# A minibinder against a DUF3997 domain

The target was a DUF3997 domain-containing protein from *Rhodopirellula*'s bacterial relative *Rubripirellula amarantea*. Its site included a strand surface around T57 and I63, a loop from Q67 to T73, and a patch formed by R99, T108 and E110. Every structure and binding effect here was predicted by computer, not measured.

Target sequence: MESRLSVPGDGWRSSLMKHSVLLLLTTVMLGCQPVAFGPGLQDFSAPLPHGYFIHRTSAHQIIVAPQQWSPDTPIIPTKVVELDHDDQFIIAKQQLLERRSPNNPNDTYEQPKPDAFQYWILDMQTPKVYGPFTEEEFDIERSGLAVPTELQLHDVYDYRP

Starting binder, 63 residues: EDYYYFDMYPLNYNDETGQYNILARVRKKDDPDSDFYTMGFVYDEDKGIVAYQLYDKNGRRVK

Modelled complex:
């Protein structure tokens, strides 16, 4: 009697729940915001050690974060433009953003702020995030945390799968 | 404090708990000239938002 094999439709029920939540989120976004859905929902998520990822969700929304997080999960905020990592540390360069139209509250578009950078160190094992730093502070702090000197910041898009 | 949510991106779904991990860009409702924040939150299908953390433009956690 194989009725047990047919009882748990958990796979399709879970898939229907995912589609229902996505439809709800889409409806709320369309109903509450004038911003149309962009192509950013599946830009890329590149894996890093310890369950961390680089998430690019739009052209100027590039963060370092896990896919599953708690209220205290440390992240590196947008816009990550350069990083490097080993099995313990991520080092990153973040470009600050500015609003395209600060006098128009309905314009939610942001653009990179020229020459405005901050630096970060994330210890994935503790985990703990350090920063934001100036470039000079970053050089001091990476030495104090024993971040390997062979780690060298490079273009975030080198991680694109 | 209340926020407008935009640029929402579901990072993960746990079908055992019915919870999503969602990344969002947000703006305070009561300060339309404020800079934008990054929010990471857990969305429960039955309970709504059950946890979140909020980062300002300088990467400082403010919640």
């Amino acid at each position: 009697m194989e009725s047990r094999l047919s009882v748990p439709g958990d796979g399709w029920r879970s898939s229907l729940m995912k589609h229902s939540v996505l439809l709800l989120l889409t409806t709320v976004m369309l109903g509450c915001q004038p911003v149309a859905f962009g192509p950013g929902l599946q830009d890329f998520s590149a894996p890093l050690p310890h369950g961390y990822f680089i998430h690019r969700t739009s052209a100027h929304q590039i963060i370092v974060a896990p896919q599953q997080w708690s209220p205290d999960t440390p992240i590196i905020p947008t816009k990550v433009v350069e990083l490097d990592h080993d099995d313990q540390f991520i080092i990153a360069k973040q470009q600050l953003l500015e609003r395209r139209s600060p006098n128009n509250p309905n314009d939610t578009y942001e653009q990179p702020k020229p020459d405005a950078f901050q630096y970060w160190i994330l210890d994935m094992q503790t985990p703990k995030v350090y920063g934001p730093f100036t470039e000079e502070e970053f050089d001091i702090e990476r030495s104090g945390l024993a971040v390997p000197t062979e780690l060298q910041l490079h273009d975030v898009y080198d991680y694109r799968p | 404090e209340d926020y407008y949510y935009f640029d929402m991106y579901p990072l993960n779904y746990n079908d055992e708990t019915g919870q999503y991990n969602i990344l969002a860009r947000v703006r305070k409702k009561d300060d339309p000239d404020s800079d934008f924040y990054t929010m990471g939150f857990v969305y429960d299908e039955d309970k709504g938002i059950v946890a979140y953390q909020l980062y300002d433009k300088n990467g400082r956690r403010v919640k």

Each mutant was built on the incumbent, the best design so far, and compared with it. Edits always refer to the binder.

## The first two strands and their neighbors

Against the incumbent, the Y9T/Y20F mutant lost on predicted affinity. Threonine still touched target T57, but the pose shifted, and F20 lacked the tyrosine's hydrogen bond to the target K18 backbone and its packing against K18 and V21. Either edit could have been responsible.

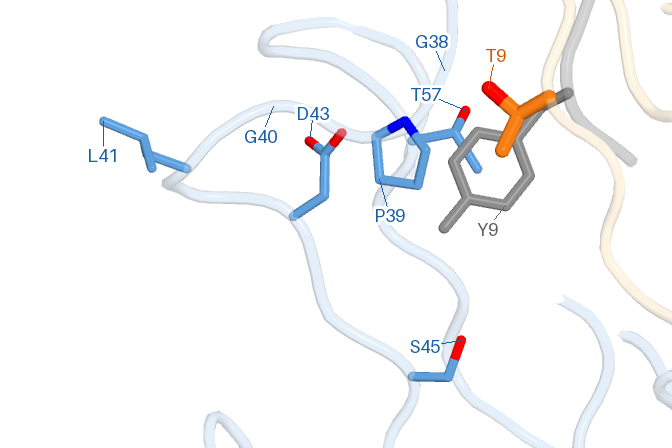
Y9T near target P39, L41 and T57, with the old side chain gray, the new one orange and target residues blue. In every panel, a dashed line is a polar contact in that particular model; the text follows the consensus of the predictions, so the two can differ.

D15N/Y20T was predicted to be neutral for binding, so the incumbent stayed. Binder position 15 had no steady contact either way, and T20 gave up target K18 and V21. Those contacts may have been dispensable, or offset by a new hydrogen bond from the binder's K57 backbone to target Q94.

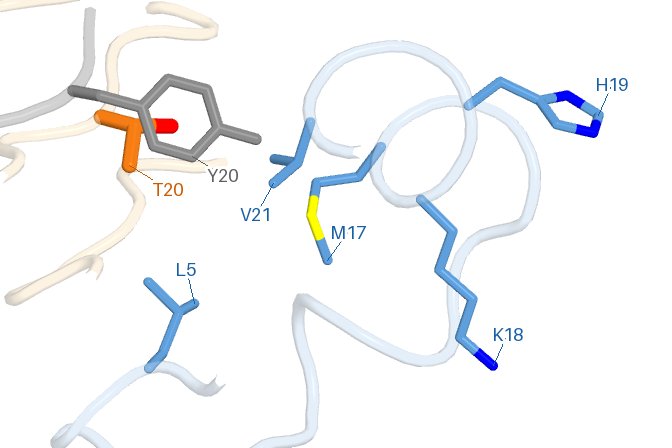
Y20T near target K18, H19 and V21.

Between the incumbent and N21V/F41Y, the better predicted binder was the incumbent. Binder N21 had rested against target Q67 and Q68, while F41 only grazed W69. Valine may suit those polar neighbors poorly, but the mutant could not be placed reliably enough to tell.

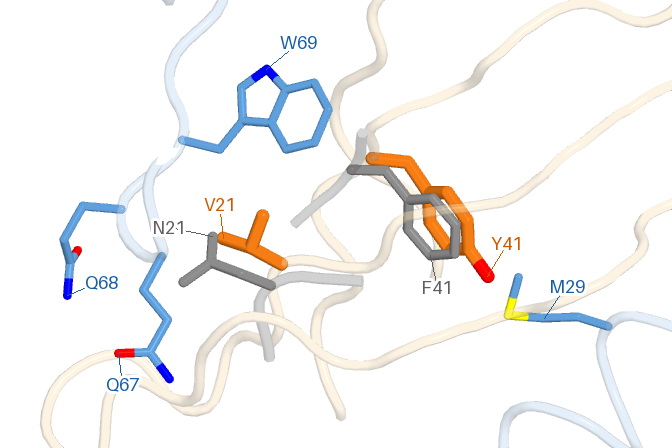
N21V/F41Y near target Q67, Q68 and W69.

Introducing I22V/G59V lowered predicted affinity and left the binding mode uncertain. Binder I22 had only brushed target W69, and G59 had brushed P77 and W120, so contacts explained little. Valine might have strained a loop that relied on glycine's flexibility.

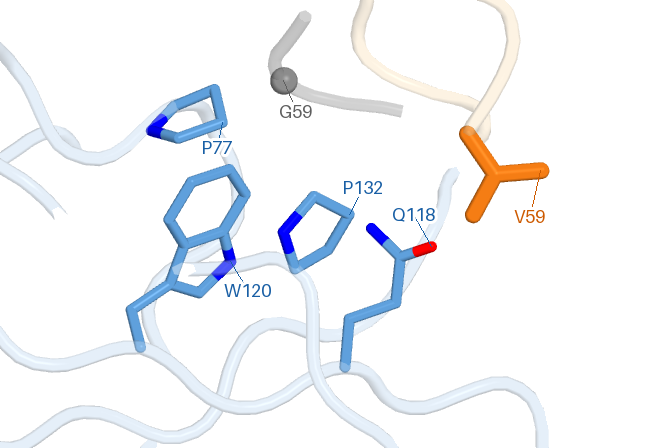
G59V near target P77, W120 and P132, with the mutant laid onto the earlier design's pose.

The modelled interface after Y9E/F36L was plausibly much less stable, and no convincing pose emerged. Binder Y9 had lain against target T57, and F36 against R99, T108 and E110. Removing both rings may have cost too much packing surface.

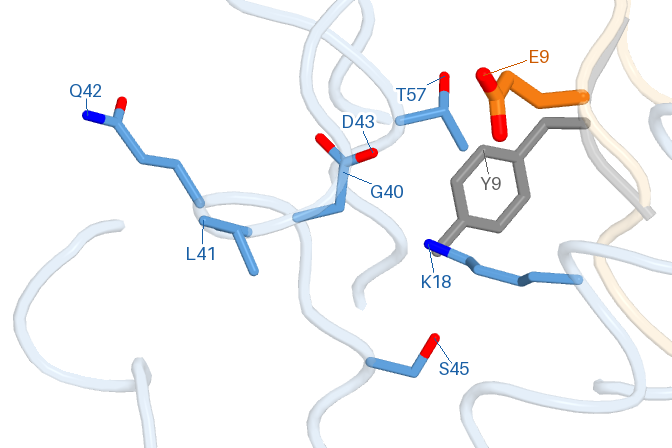
Y9E near target L41, D43 and T57.

## The T108 patch and the W69 loop

My read of the prediction for Y4E/F6L was a probable gain in affinity, and it became the incumbent. E4 dropped the tyrosine's faint touch on target Q33, while L6 still met T108. The pose shifted, and binder R25 gained a hydrogen bond to the T108 backbone, perhaps because the smaller leucine allowed a better fit.

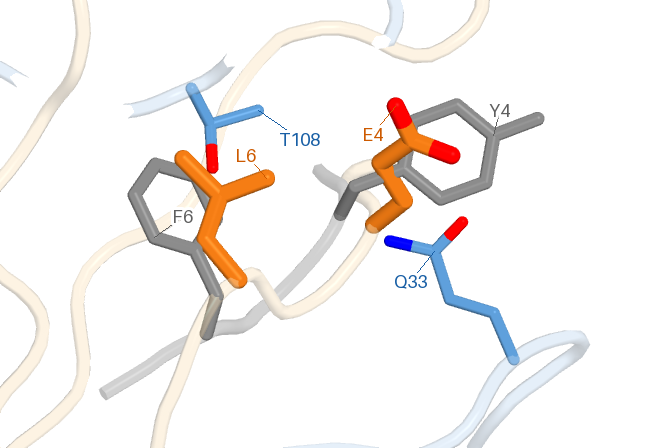
Y4E/F6L near target Q33 and T108.

R27L/F36Y lost heavily to the incumbent on predicted affinity and had no dependable pose. Binder R27 had sat near the like charge of target R99, but had also hydrogen-bonded to the P105 backbone, which leucine's side chain cannot do. Tyrosine also added a hydroxyl where F36 had fitted against target R99, T108 and E110.

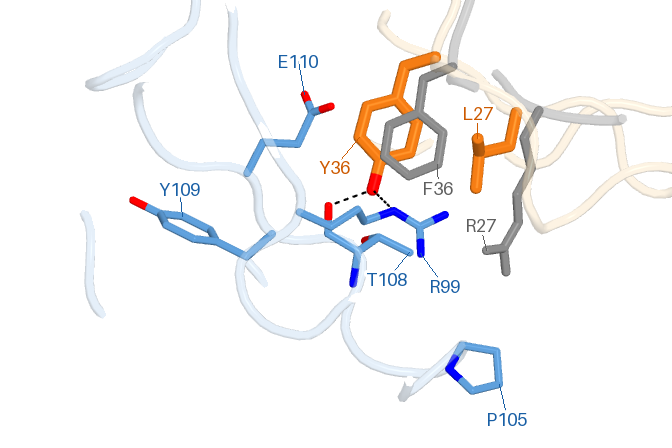
R27L/F36Y near target R99, P105, T108 and E110.

Applied to this binder, N12S/G40F was predicted to be beneficial, and both edits were carried forward. S12 kept contact with target Q67 and added a hydrogen bond to its backbone. Where glycine had hardly reached target W69, F40 lay against I63, W69 and I75, a natural hydrophobic setting for a ring. In the shifted pose, binder L23 left W69 and the F41 backbone hydrogen-bonded to it. Either edit could have supplied the gain.

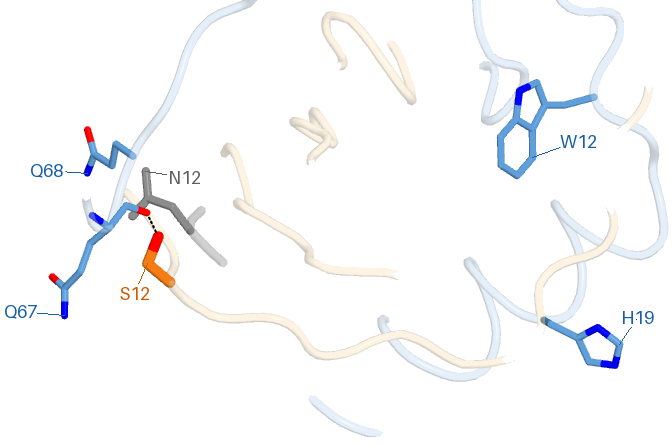
N12S near target Q67 and Q68.

Of the incumbent and L6F/K63R, the incumbent was by far the better predicted binder. Binder position 63 made no lasting contact. The restored F6 packed more fully against target T108, but the pose moved, R25 lost its bond to the T108 backbone, and binder N21 left target Q67. This fitted the idea that a ring at position 6 interferes with R25.

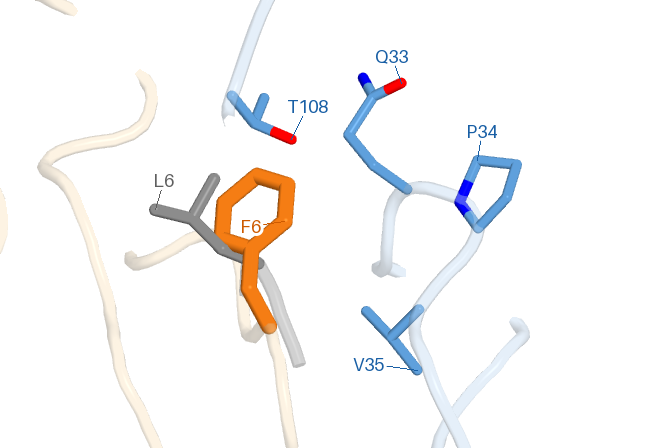
L6F near target Q33, V35 and T108.

Introducing M8A/F40A reduced predicted affinity. M8 had no steady partner in this incumbent, and A8 only skimmed target M29. In a shifted pose, A40 kept target W69 but no longer reached I63 or I75, making lost hydrophobic packing the likelier explanation.

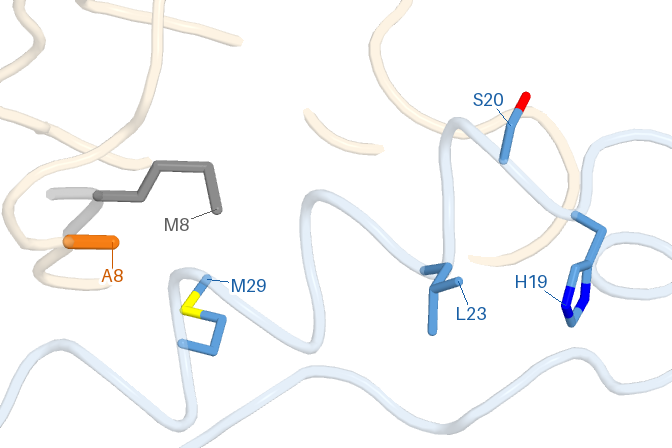
M8A near target L23 and M29.

After Y3H/N21L, the modelled interface was plausibly less stable. Binder position 3 stayed clear of the target. N21 had hydrogen-bonded to the backbones of target Q67 and W69 and packed along Q67 to W69, whereas leucine kept only the W69 packing. The pose shifted and binder F41 lost its bond to W69, suggesting that the asparagine's amide helped position the binder.

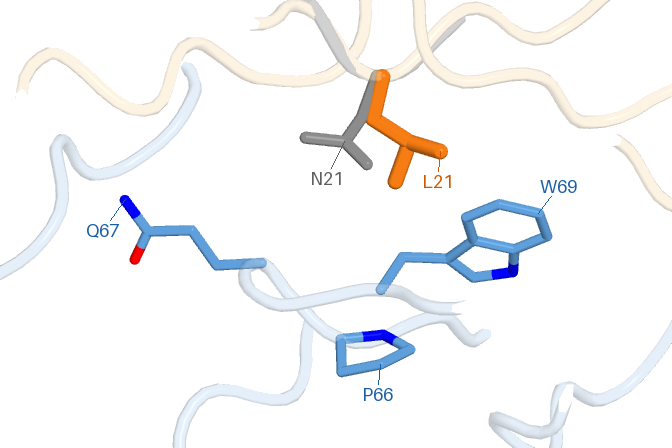
N21L near target P66, Q67 and W69, with the old binder laid onto the new pose.

## The fourth strand and its surroundings

I read the prediction for D15E/A51H as a probable gain in affinity, and this mutant took over as incumbent. Binder position 15 still had no steady partner. Alanine had touched only target P71, while H51 covered S70 as well, plausibly because a polar ring suits that serine-proline surface. The pose also shifted, with binder L23 replacing R25 against target Q61.

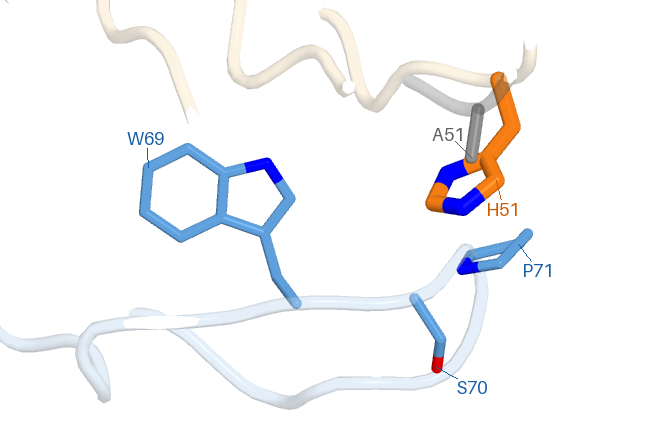
A51H near target W69, S70 and P71.

Against the incumbent, N21S/Q53Y lost by a wide margin on predicted affinity. S21 bonded to the target Q67 backbone but gave up asparagine's packing and its bond to W69. Y53 traded glutamine's hydrogen bonds to the target S70 and T73 backbones for packing on W69, S70 and P71. The pose moved, and the new contacts apparently did not repay the losses.

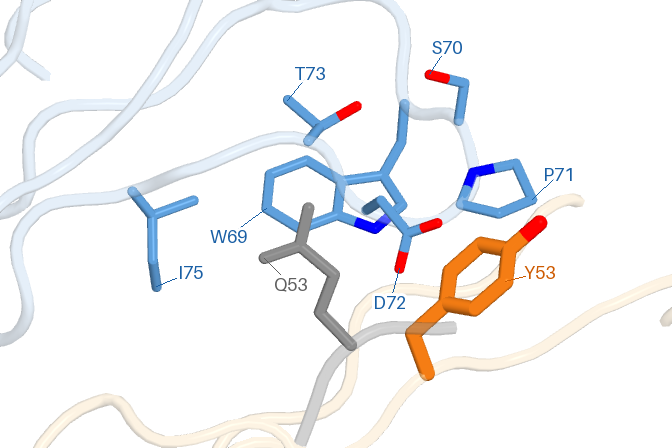
Q53Y near target W69, S70, P71 and T73.

M8V/L11Y was predicted to be strongly detrimental to binding. V8 kept methionine's contact with target V28, adding V35 and a backbone hydrogen bond with A36. Y11 retained target H55 but hydrogen-bonded to W69 where leucine had packed. Binder S12 lost its bond to target Q67, and N21 its packing on Q67 and Q68, so the bulkier tyrosine may have disturbed its neighbors.

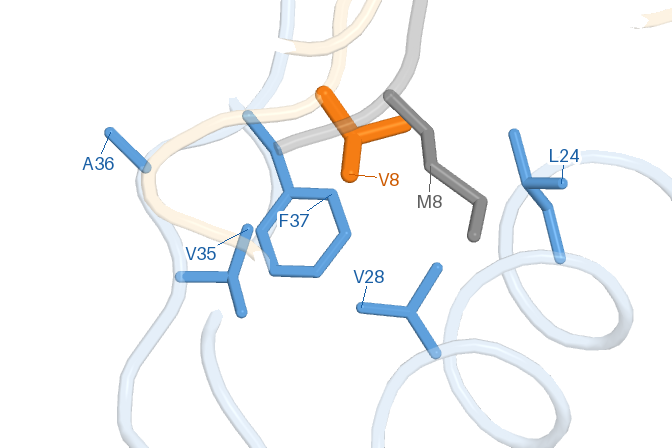
M8V near target V28, V35 and A36.

Between the incumbent and M8Q/Q53A, the prediction favored the incumbent by a long way. Q8 left target V28 for glancing contacts nearby. A53 touched target W69 but could not bond to S70 or T73. As the pose shifted, binder L11 and F41 lost their hold on W69. Both edits removed contacts, so the blame could not be assigned.

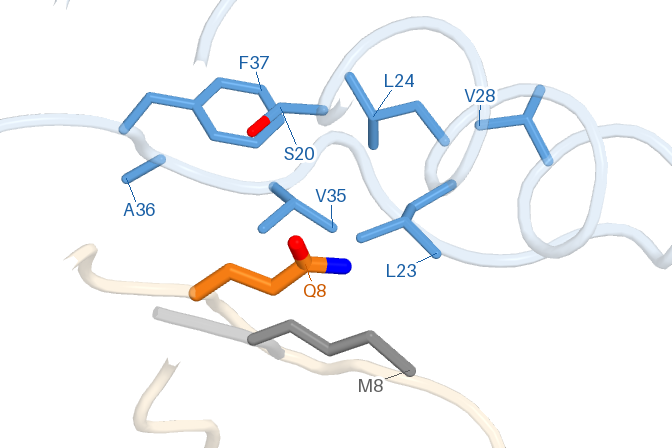
M8Q near target L23, V28, V35 and F37.

## The flanking loops and the P71 surface

Introducing Y20F/F36M lowered predicted affinity. Binder position 20 moved from target L25 to V21, while M36 kept phenylalanine's partners, target R99, T108 and E110. The contacts did not explain the loss, though a flexible methionine may fill that patch less well than a flat ring.

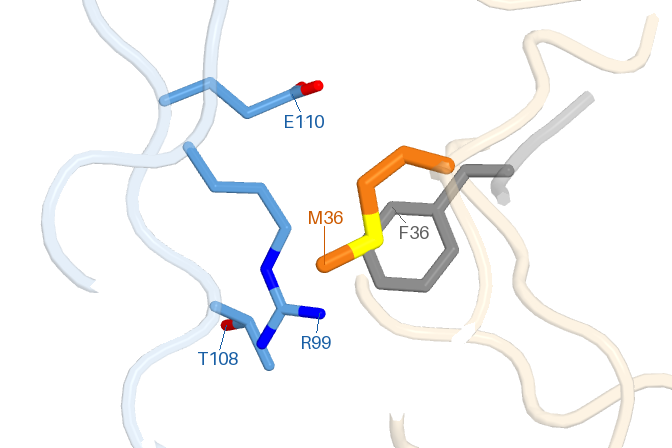
F36M near target R99, T108 and E110.

With Y9H/R61G, the modelled interface was plausibly far less stable. H9 still met target T57, but G61 lost arginine's hydrogen bond to the P71 backbone. Bonds from binder F41 to target W69 and from binder Q53 to target S70 also disappeared, suggesting a looser grip along that loop.

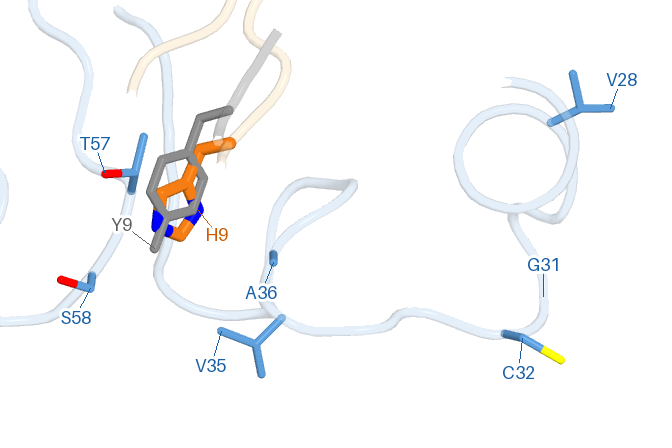
Y9H near target V35, A36 and T57.

My read of the prediction for S34A/Q53L was probably no real difference in affinity, and the incumbent was retained. The backbones of binder residues 33 and 34 stopped hydrogen-bonding to target R99. L53 gave up the bonds to target S70 and T73 but packed against P71 and I75. Hydrophobic contact may have compensated, so glutamine's bonds did not appear essential.

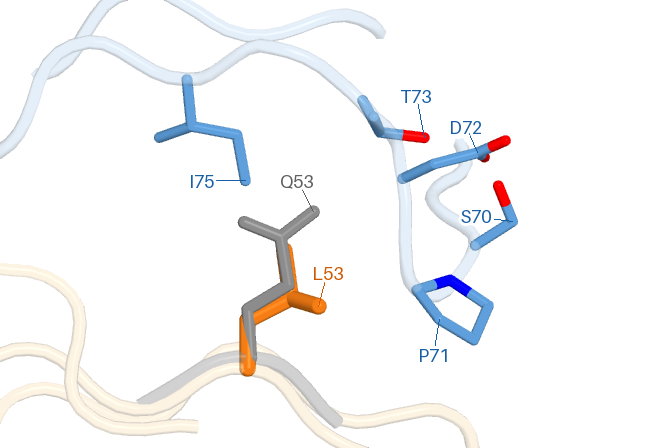
Q53L near target S70, P71, T73 and I75.

V42I/H51D fell far behind the incumbent on predicted affinity. I42, like valine, made only faint contact. D51 kept target P71 but lost S70, and binder F41 lost its bond to target W69. A short, charged side chain may cover this surface poorly, although the added bulk at position 42 could also have mattered.

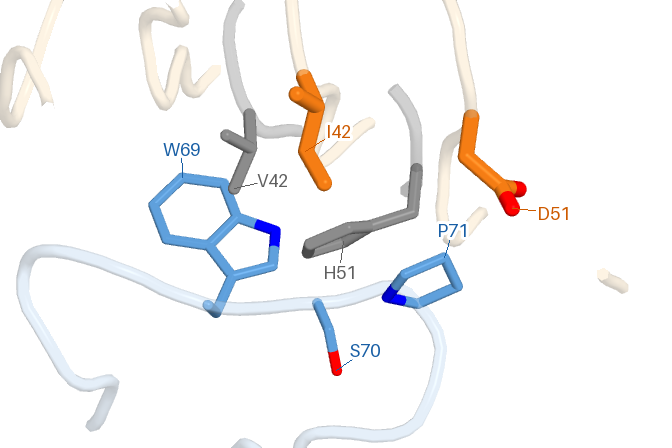
V42I/H51D near target W69, S70 and P71.

## What this target wants

The best design carried Y4E/F6L/N12S/D15E/G40F/A51H. It had a confidently modelled interface and was predicted to bind far better than the starting design.

Final binder: EDYEYLDMYPLSYNEETGQYNILARVRKKDDPDSDFYTMFFVYDEDKGIVHYQLYDKNGRRVK

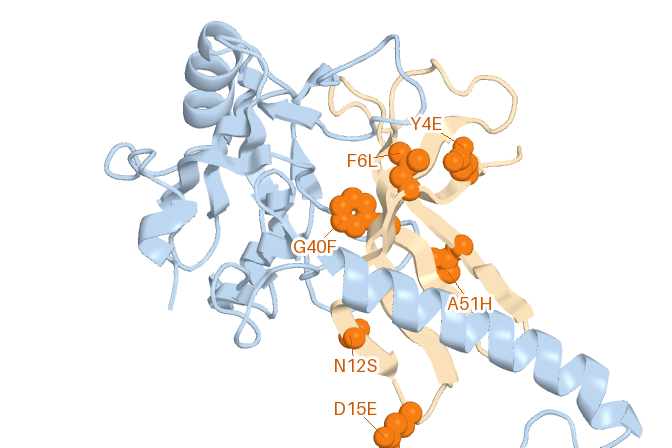
The final complex, with the target pale blue, the binder pale orange and side chains that differ from the start as orange spheres.

Because edits came in pairs, each preference is an inference. The predictions favored a close grip on the target's Q67 to T73 loop. On the binder, that meant an aromatic ring at 40 against target I63, W69 and I75, leucine at 11 beside H55 and W69, and small polar side chains, S12 and N21, for backbone hydrogen bonds. They also favored histidine at 51 over target S70 and P71, and arginine at 61 reaching the P71 backbone. Binder position 53 accepted glutamine or, alongside S34A, leucine.

At the target's R99, T108 and E110 patch, the predictions favored binder L6 and F36, with R25 bonding to T108 and forming a salt bridge with E110, and R27 bonding to P105. They also favored keeping binder M8 against target V28 and Y9 against T57.

The changes to avoid, on these predictions, were a ring at binder position 6 or 11, alanine at 40, aspartate at 51, tyrosine or alanine at 53, and the tested replacements for Y9, N21 and F36. Extra contacts did not reliably help when existing ones along the target's W69 loop were lost.